# A minibinder against alkyl hydroperoxide reductase C

The target was alkyl hydroperoxide reductase C, a peroxide-reducing enzyme. Its binding site comprised a helix and neighboring loops bearing aromatic and charged side chains.

Target sequence: MLGVGSQLPPFEITGVKPGFQAQEEGGQSAFETLTEASFPGKWKIIFFYPKDFTFVCPTEIAEFARLSKEFADRDAVVLGGSTDNEFCKLAWRRSHVDLHKLPIWQFADTKGTLVDGLGVRSPEGVAYRYTFIVDPQNTIQHVYATNLSVGRSPKDTLRVLDALQTDELCPCNREIGGETLKVA

Starting binder, 93 residues: GGNYETIDVEALDFTPEQKAEMRAANAQFNYLMNQLEELLEKYPSEELLAYIQFFEQAAPMLGKYMSADKIKQNAENFLEFMEELLEEFKRRQ

In silico complex, binder last:
């Protein structure tokens, strides 16, 4: 498992574009091949979920989506995914009211290049519920995982991203907009 | 014809009228699944197979951990999407 300070490894996954409900809309495919070179100059919030229709995952995906503008305003791209295929993502958006026209990326890691490269695959072959914050130089800056019974907090992910972007020392319990520590 | 696992209507905290609507939705789901499976047998497609597998796994989960209004809306969306797919894949033939 890769942690803070490691580089995002080489990978090849199928991205499912924000807002798409069908394989093709307006002459554009919903699908795009993504690699570690995708989104140059952007922070990446990469979160995994084990299966495309688990009970906890839809609420987390929807909450990341609700905060999508906050992440975008901080030059961050949000991507959520699993080892299920890209058609499952589209079907989910069409079927679940809370995922309708989902304004964040999803990804299908069917070959496992990303989940295995990061070392977050379970013995059952699905991804553990990890979340990564990756900076524009593809360095991992934050990693967390939570037991399946406890939903993760996209708000806390945003808080950490905000703190990382101050490029200053942040004291414990700092909230977004809070003071940083001065170094002489 | 297959018989697919669907929402456990009798376990829902719904009125008798709402349960009747959900039983009808379950019956329509089974009908559409059989139509999609028949189409897959005649015209194999990895894309269609992926959708069928998703519907089969997702349908029994639609009734869990959400309000009655969301369950109804998701069931309606589910059936609408299945009908659209059936029409689309027939058109491709």
């Amino acid at each position: 498992m890769l942690g803070v300070g490691s580089q995002l490894p080489p990978f090849e996954i199928t991205g499912v574009k924000p807002g798409f409900q069908a394989q093709e809309e307006g002459g554009q495919s919903a699908f795009e091949t993504l690699t570690e070179a995708s989104f140059p100059g952007k922070w990446k919030i990469i979160f995994f979920y084990p299966k495309d229709f688990t009970f906890v995952c839809p609420t987390e995906i929807a909450e990341f989506a609700r905060l999508s503008k906050e992440f975008a305003d901080r030059d961050a791209v949000v991507l959520g995914g699993s080892t299920d295929n890209e058609f499952c993502k589209l079907a989910w958006r069409r079927s679940h009211v809370d995922l309708h026209k989902l304004p964040i990326w999803q990804f299908a890691d069917t070959k496992g290049t990303l989940v295995d490269g990061l070392g977050v695959r379970s013995p059952e072959g699905v991804a553990y519920r990890y979340t990564f914050i990756v900076d524009p130089q593809n360095t991992i800056q934050h990693v967390y995982a939570t037991n399946l019974s406890v939903g993760r907090s996209p708000k806390d992910t945003l808080r950490v991203l905000d703190a990382l972007q101050t490029d200053e020392l942040c004291p414990c319990n700092r909230e977004i907009g809070g003071e940083t520590l001065k170094v002489a | 014809g297959g018989n697919y696992e669907t929402i456990d209507v009798e376990a829902l905290d719904f009125t008798p009228e709402q349960k009747a609507e959900m039983r009808a939705a379950n019956a329509q789901f089974n009908y559409l699944m059989n139509q999609l499976e028949e189409l897959l047998e005649k015209y194999p497609s990895e894309e269609l197979l992926a959708y069928i597998q998703f519907f089969e796994q997702a349908a029994p989960m639609l009734g869990k951990y959400m309000s009655a209004d969301k369950i109804k809306q998701n069931a309606e969306n589910f059936l609408e999407f299945m009908e659209e797919l059936l029409e689309e894949f027939k058109r491709r033939q």

The binder faced this site mainly through helices 2 and 3. All structures and binding outcomes here were computed, not measured. Each variant was built on, and ranked against, the best design so far, called the template. Mutated positions always belong to the binder.

## Along the target helix

The first variant combined F to M at position 54 with F to V at position 81. On helix 2, F54 had touched target F53, C88, A91, W92 and S95; on helix 3, F81 had touched target A91 and R94. The predicted effect was unfavorable for binding. No reliable pose emerged, perhaps because smaller side chains covered the target helix poorly.

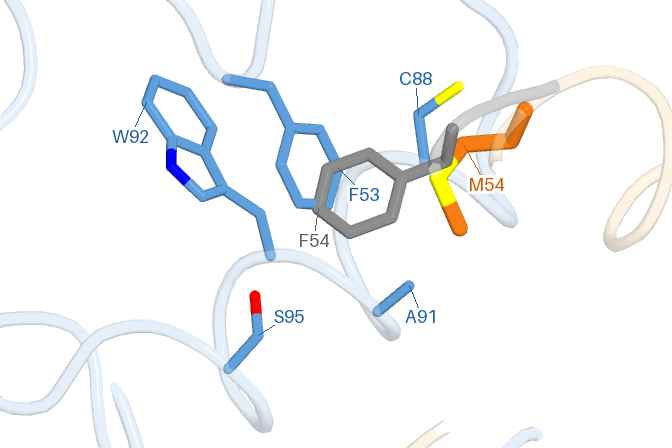
F to M at position 54, old side chain gray and new orange, with target F53, C88, A91, W92 and S95 in blue. Throughout, dashed lines are the polar contacts of just the one model drawn; the discussion ignores those that don't recur across predictions.

Next came E to L at position 47, which had rested against target F87, and F to A at position 81, opposite target A91 and R94. Relative to the template, the modelled interaction became far weaker. The binder could not be placed confidently. Both variants had removed the F81 ring, suggesting a role for it without isolating one.

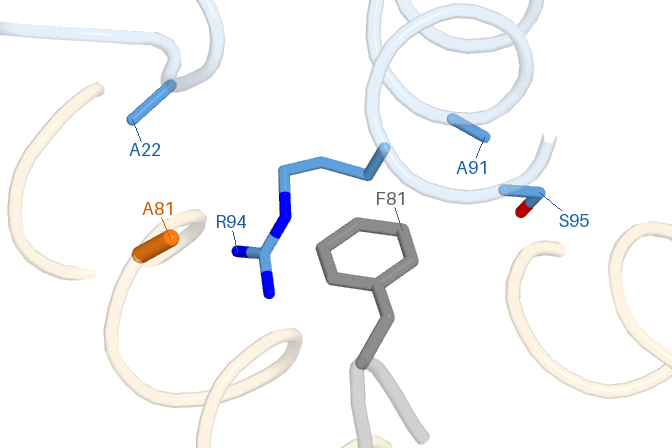
F to A at position 81, overlaid on the template pose, near target A91, R94 and S95.

## Helix 2 and the target loops

A to M at position 59, which had no consistent target contact, accompanied M to Q at position 61, which had touched target F55. The computed verdict was neutral. M59 stayed off the interface, while Q61 met target F53, plausibly trading one contact for a comparable one.

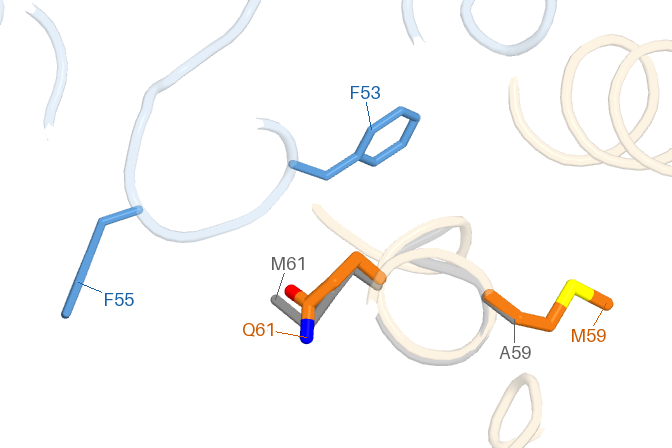
A to M at position 59 and M to Q at position 61, with target F53 and F55.

Q to R at position 57 replaced a glutamine lying against target F53. The complex was predicted to be more stable, and this variant became the template. R57 formed a hydrogen bond to the backbone of target D52 and a salt bridge with target D84. Arginine's reach and positive charge probably suited this acidic patch.

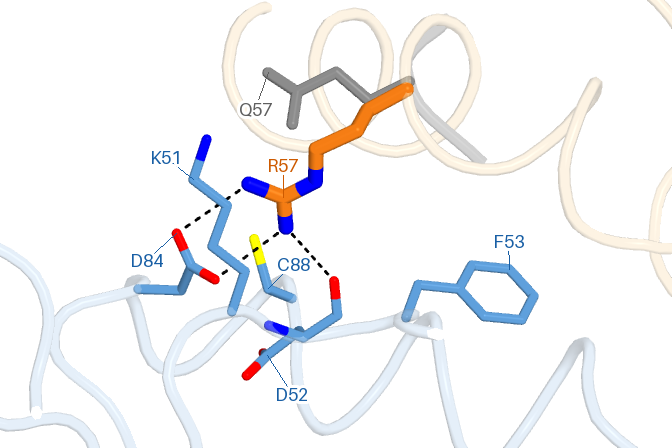
Q to R at position 57, with target K51, D52, F53 and D84.

## Helix 3 and the edges of the site

N to Y at position 74 altered a helix 3 residue that had touched target H96 and V97 and hydrogen-bonded to the latter's backbone. This was a large predicted downgrade. Y74 found no steady partner, and contacts of binder F54 with target W92 and binder K70 with target V97 disappeared. The bulky, rigid ring may have unseated the binder.

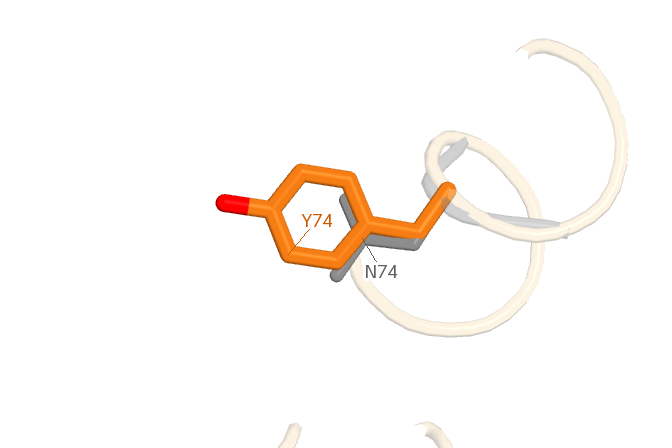
N to Y at position 74, with the old binder overlaid on the new pose and no target residue near enough to draw.

On helix 2, A to I at position 50 came with M to V at position 61. A50 had contacted target F87, while M61 only grazed target F53 and F55. Predicted binding persisted essentially unchanged. I50 met target N85 and V61 met target F53, apparently an even exchange.

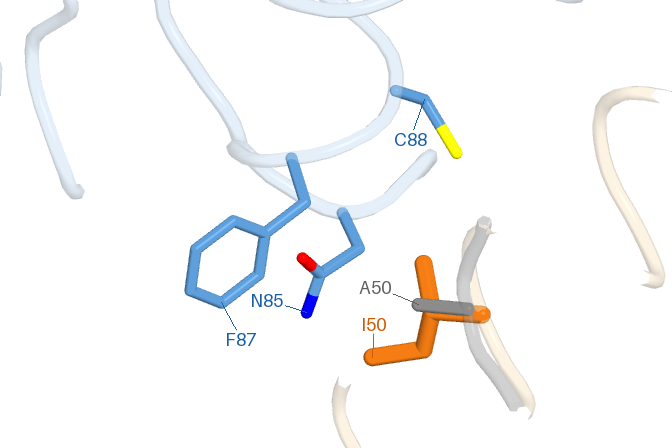
A to I at position 50, with target N85, F87 and C88.

E to Y at position 80 changed a helix 3 residue with no lasting target contact. The computed effect was strongly unfavorable. No dependable pose resulted, and the contacts offered no explanation.

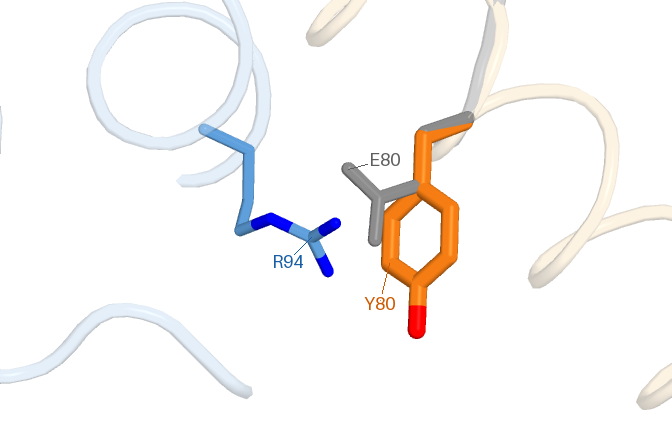
E to Y at position 80, overlaid on the template pose, near target R94.

K to Y at position 70 was paired with N to M at position 74. K70 had touched target V97 and formed a salt bridge with target D98, while N74 held target H96 and V97. The pair made the predicted interaction far weaker. The pose was uncertain, but uncharged tyrosine could not have preserved the salt bridge.

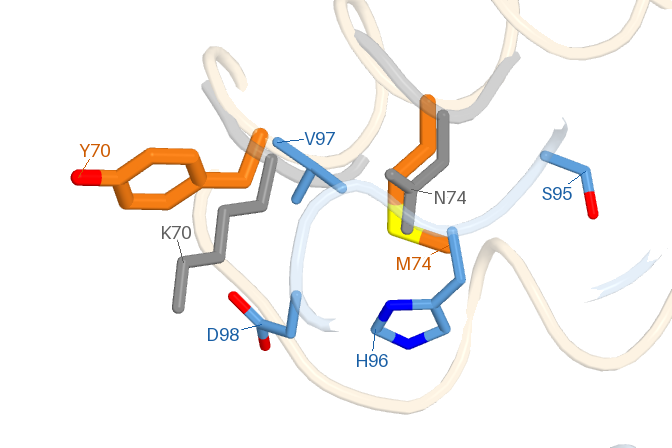
K to Y at position 70 and N to M at position 74, overlaid on the template pose, near target H96, V97 and D98.

N to M at position 74 then appeared alone, replacing the amide bonded to the backbone of target V97. Here the modelled verdict was neutral. M74 lay against target F53, S95 and H96. Binder N77 gained a hydrogen bond to the backbone of target S95 and binder F78 reached target F53, although binder F54 left target C88. The new contacts seemingly compensated, implicating the position 70 mutation, alone or in combination, in the preceding result.

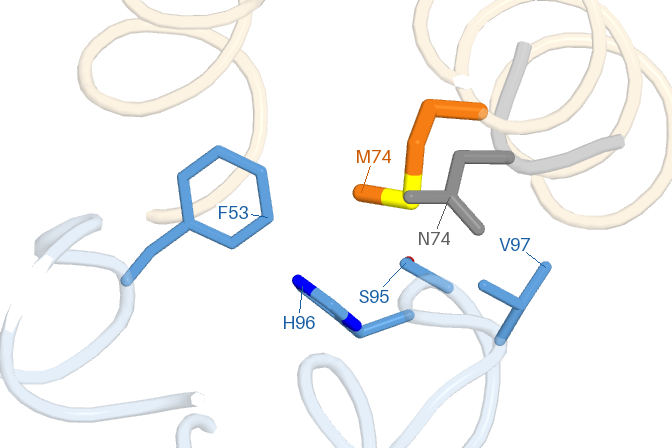
N to M at position 74, with target F53, S95, H96 and V97.

N to L at position 77 and F to T at position 78 changed two helix 3 residues resting on target S95. The computed complex was more stable, and both mutations joined R57 in the template. L77 covered target S95 and V97, while T78 only brushed target S95. Binder F54 gained contact with target S95, and binder Q73 and N74 stopped packing against target V97. Leucine may have offered that valine a better nonpolar partner, though neither mutation was tested alone.

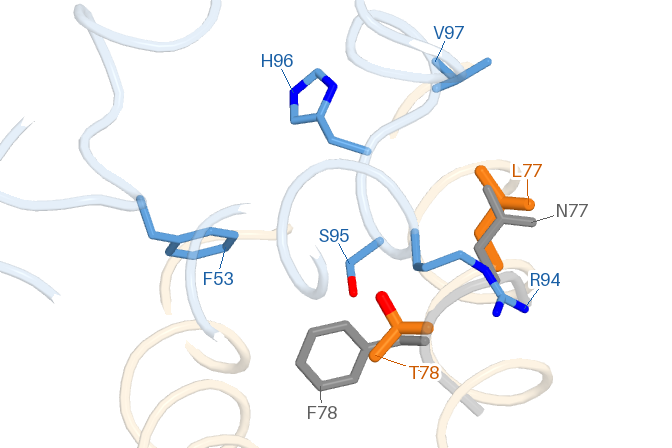
N to L at position 77 and F to T at position 78, with target residues including S95 and V97.

M to N at position 61 replaced the helix 2 methionine skimming target F53 and F55. It amounted to a neutral mutation for predicted binding. N61 touched the same pair just as lightly, suggesting that this position contributed little.

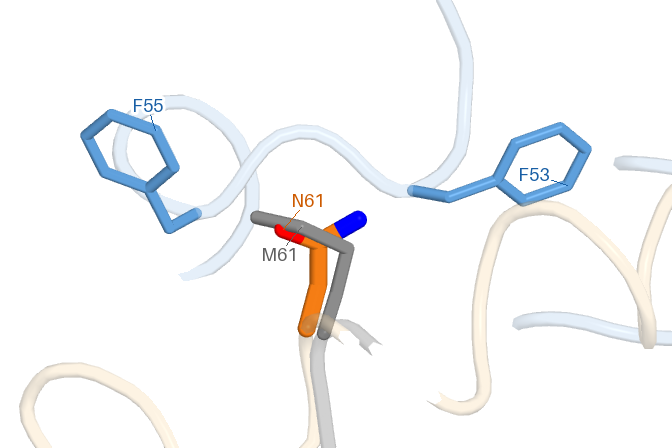
M to N at position 61, with target F53 and F55.

L to M at position 48, off the interface on helix 2, accompanied Q to E at position 73, which had grazed target V97 from helix 3. Expected binding deteriorated. M48 remained without a steady contact and E73 settled against target V97. The contacts did not explain the decline, although repulsion from target D98 was conceivable.

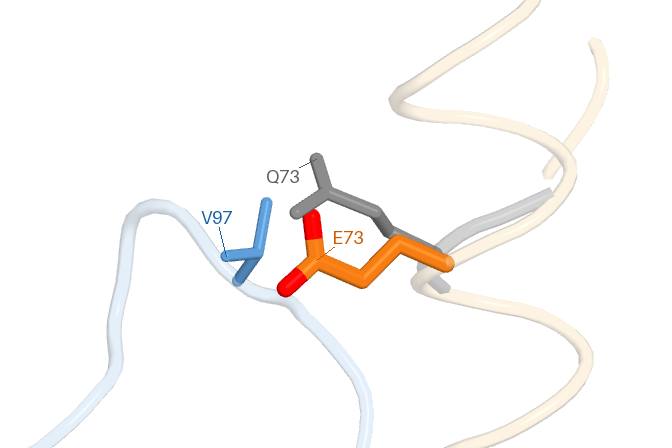
Q to E at position 73, with target V97.

## The aromatic face of helix 2 and its neighbors

Y to R at position 51 came with F to H at position 54. Y51 had covered target F87 and A91, and F54 had nestled among target F53, C88, A91, W92 and S95. The predicted effect was severely unfavorable. No convincing pose remained, probably because more polar side chains suited this largely hydrophobic surface poorly.

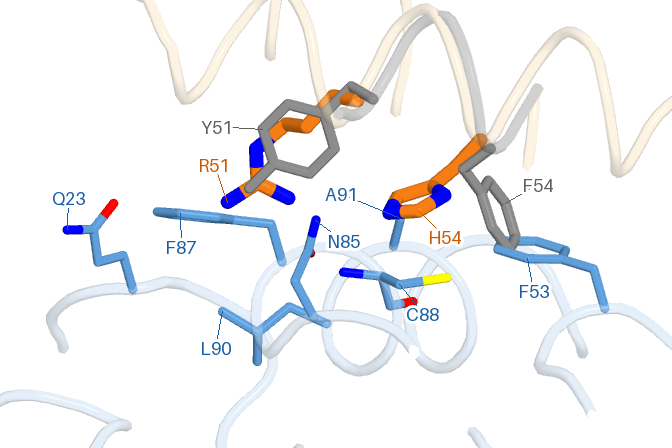
Y to R at position 51 and F to H at position 54, with target F53, F87, C88 and A91.

F to L at position 54, in that same cluster, was combined with K to I at position 70, the partner of target V97 and D98. The modelled interaction became much weaker. L54 retained only target F53 and C88, I70 retained only target V97, and binder A50 lost target F87. Reduced packing, the missing salt bridge or both could have been responsible.

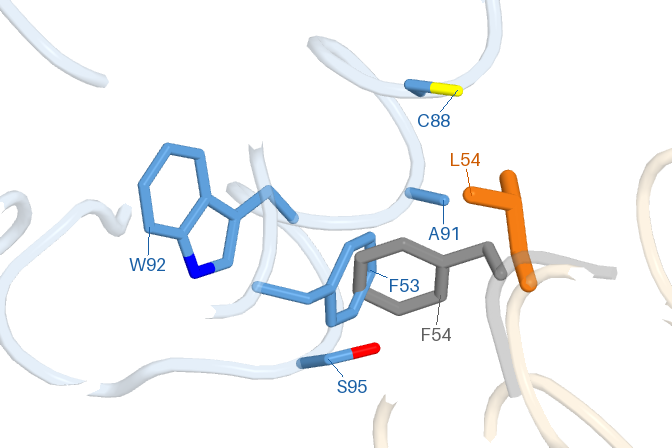
F to L at position 54, with target F53, C88, A91, W92 and S95.

M to L at position 61 was paired with L to V at position 62. M61 had brushed target F53 and F55, and L62 had leaned on target F53. The computed verdict was unfavorable. Both new residues touched target F53, and binder M66 reached target H96, but binder F54, K70 and N74 lost packing against target S95, D98 and H96, respectively. A shift in the binder's seating may have loosened these distant contacts.

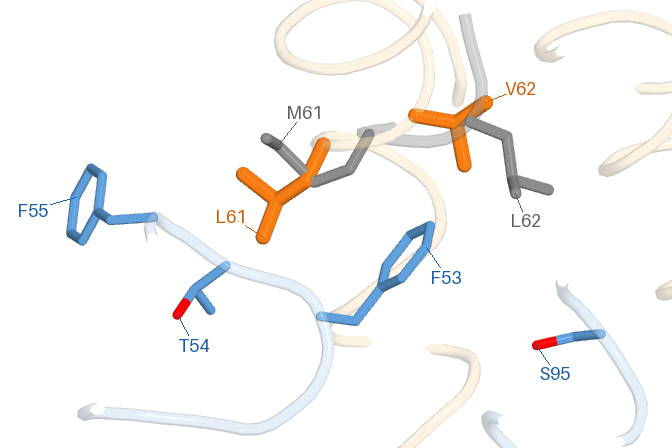
M to L at position 61 and L to V at position 62, with target F53, T54, F55 and S95.

F to L at position 54 returned alongside K to D at position 70, again replacing the ring against the target helix and the lysine paired with target D98. The complex was predicted to be far less stable. Its pose was unreliable; beyond the loss of the ring, aspartate might have repelled target D98.

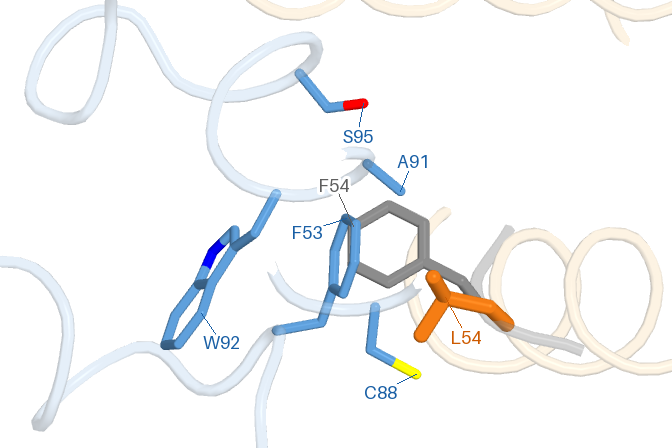
F to L at position 54, amid target F53, C88, A91, W92 and S95.

F to Y at position 55 added a hydroxyl to the binder's own F55, which had scarcely reached target S95. This was a predicted upgrade and was carried forward. Y55 rested on target A91 and hydrogen-bonded to target S95, which binder F54 no longer touched. Tyrosine likely supplied a polar partner for the serine while keeping an aromatic surface.

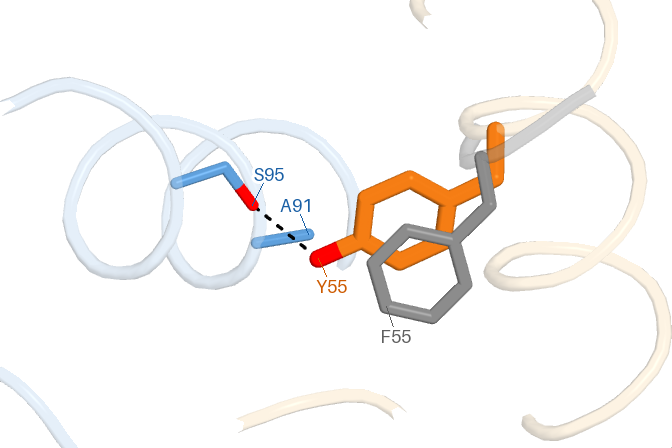
F to Y at position 55, with target A91 and S95.

## The whole interface

The best design carried R57, L77, T78 and Y55. It ranked far above the start in predicted binding, with a confidently modelled interface.

Final binder: GGNYETIDVEALDFTPEQKAEMRAANAQFNYLMNQLEELLEKYPSEELLAYIQFYERAAPMLGKYMSADKIKQNAELTLEFMEELLEEFKRRQ

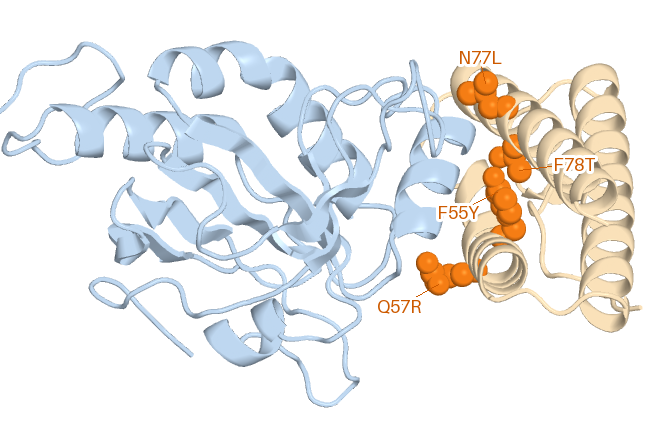
The final complex, target pale blue and binder pale orange, with side chains that differ from the start as orange spheres.

The predictions favored an aromatic core of binder Y51, F54 and F81 over the target helix, although these residues were only ever mutated in pairs. Around it they favored tyrosine at 55 for target S95, arginine at 57 for target D52 and D84, lysine at 70 for target D98, and leucine at 77, together with threonine at 78, beside target S95 and V97.

Binder position 61 tolerated several side chains, and position 74 accepted flexible methionine. The predictions argued against shrinking the core or making it more polar, removing the positive charge at 70, and placing tyrosine at 74 or 80.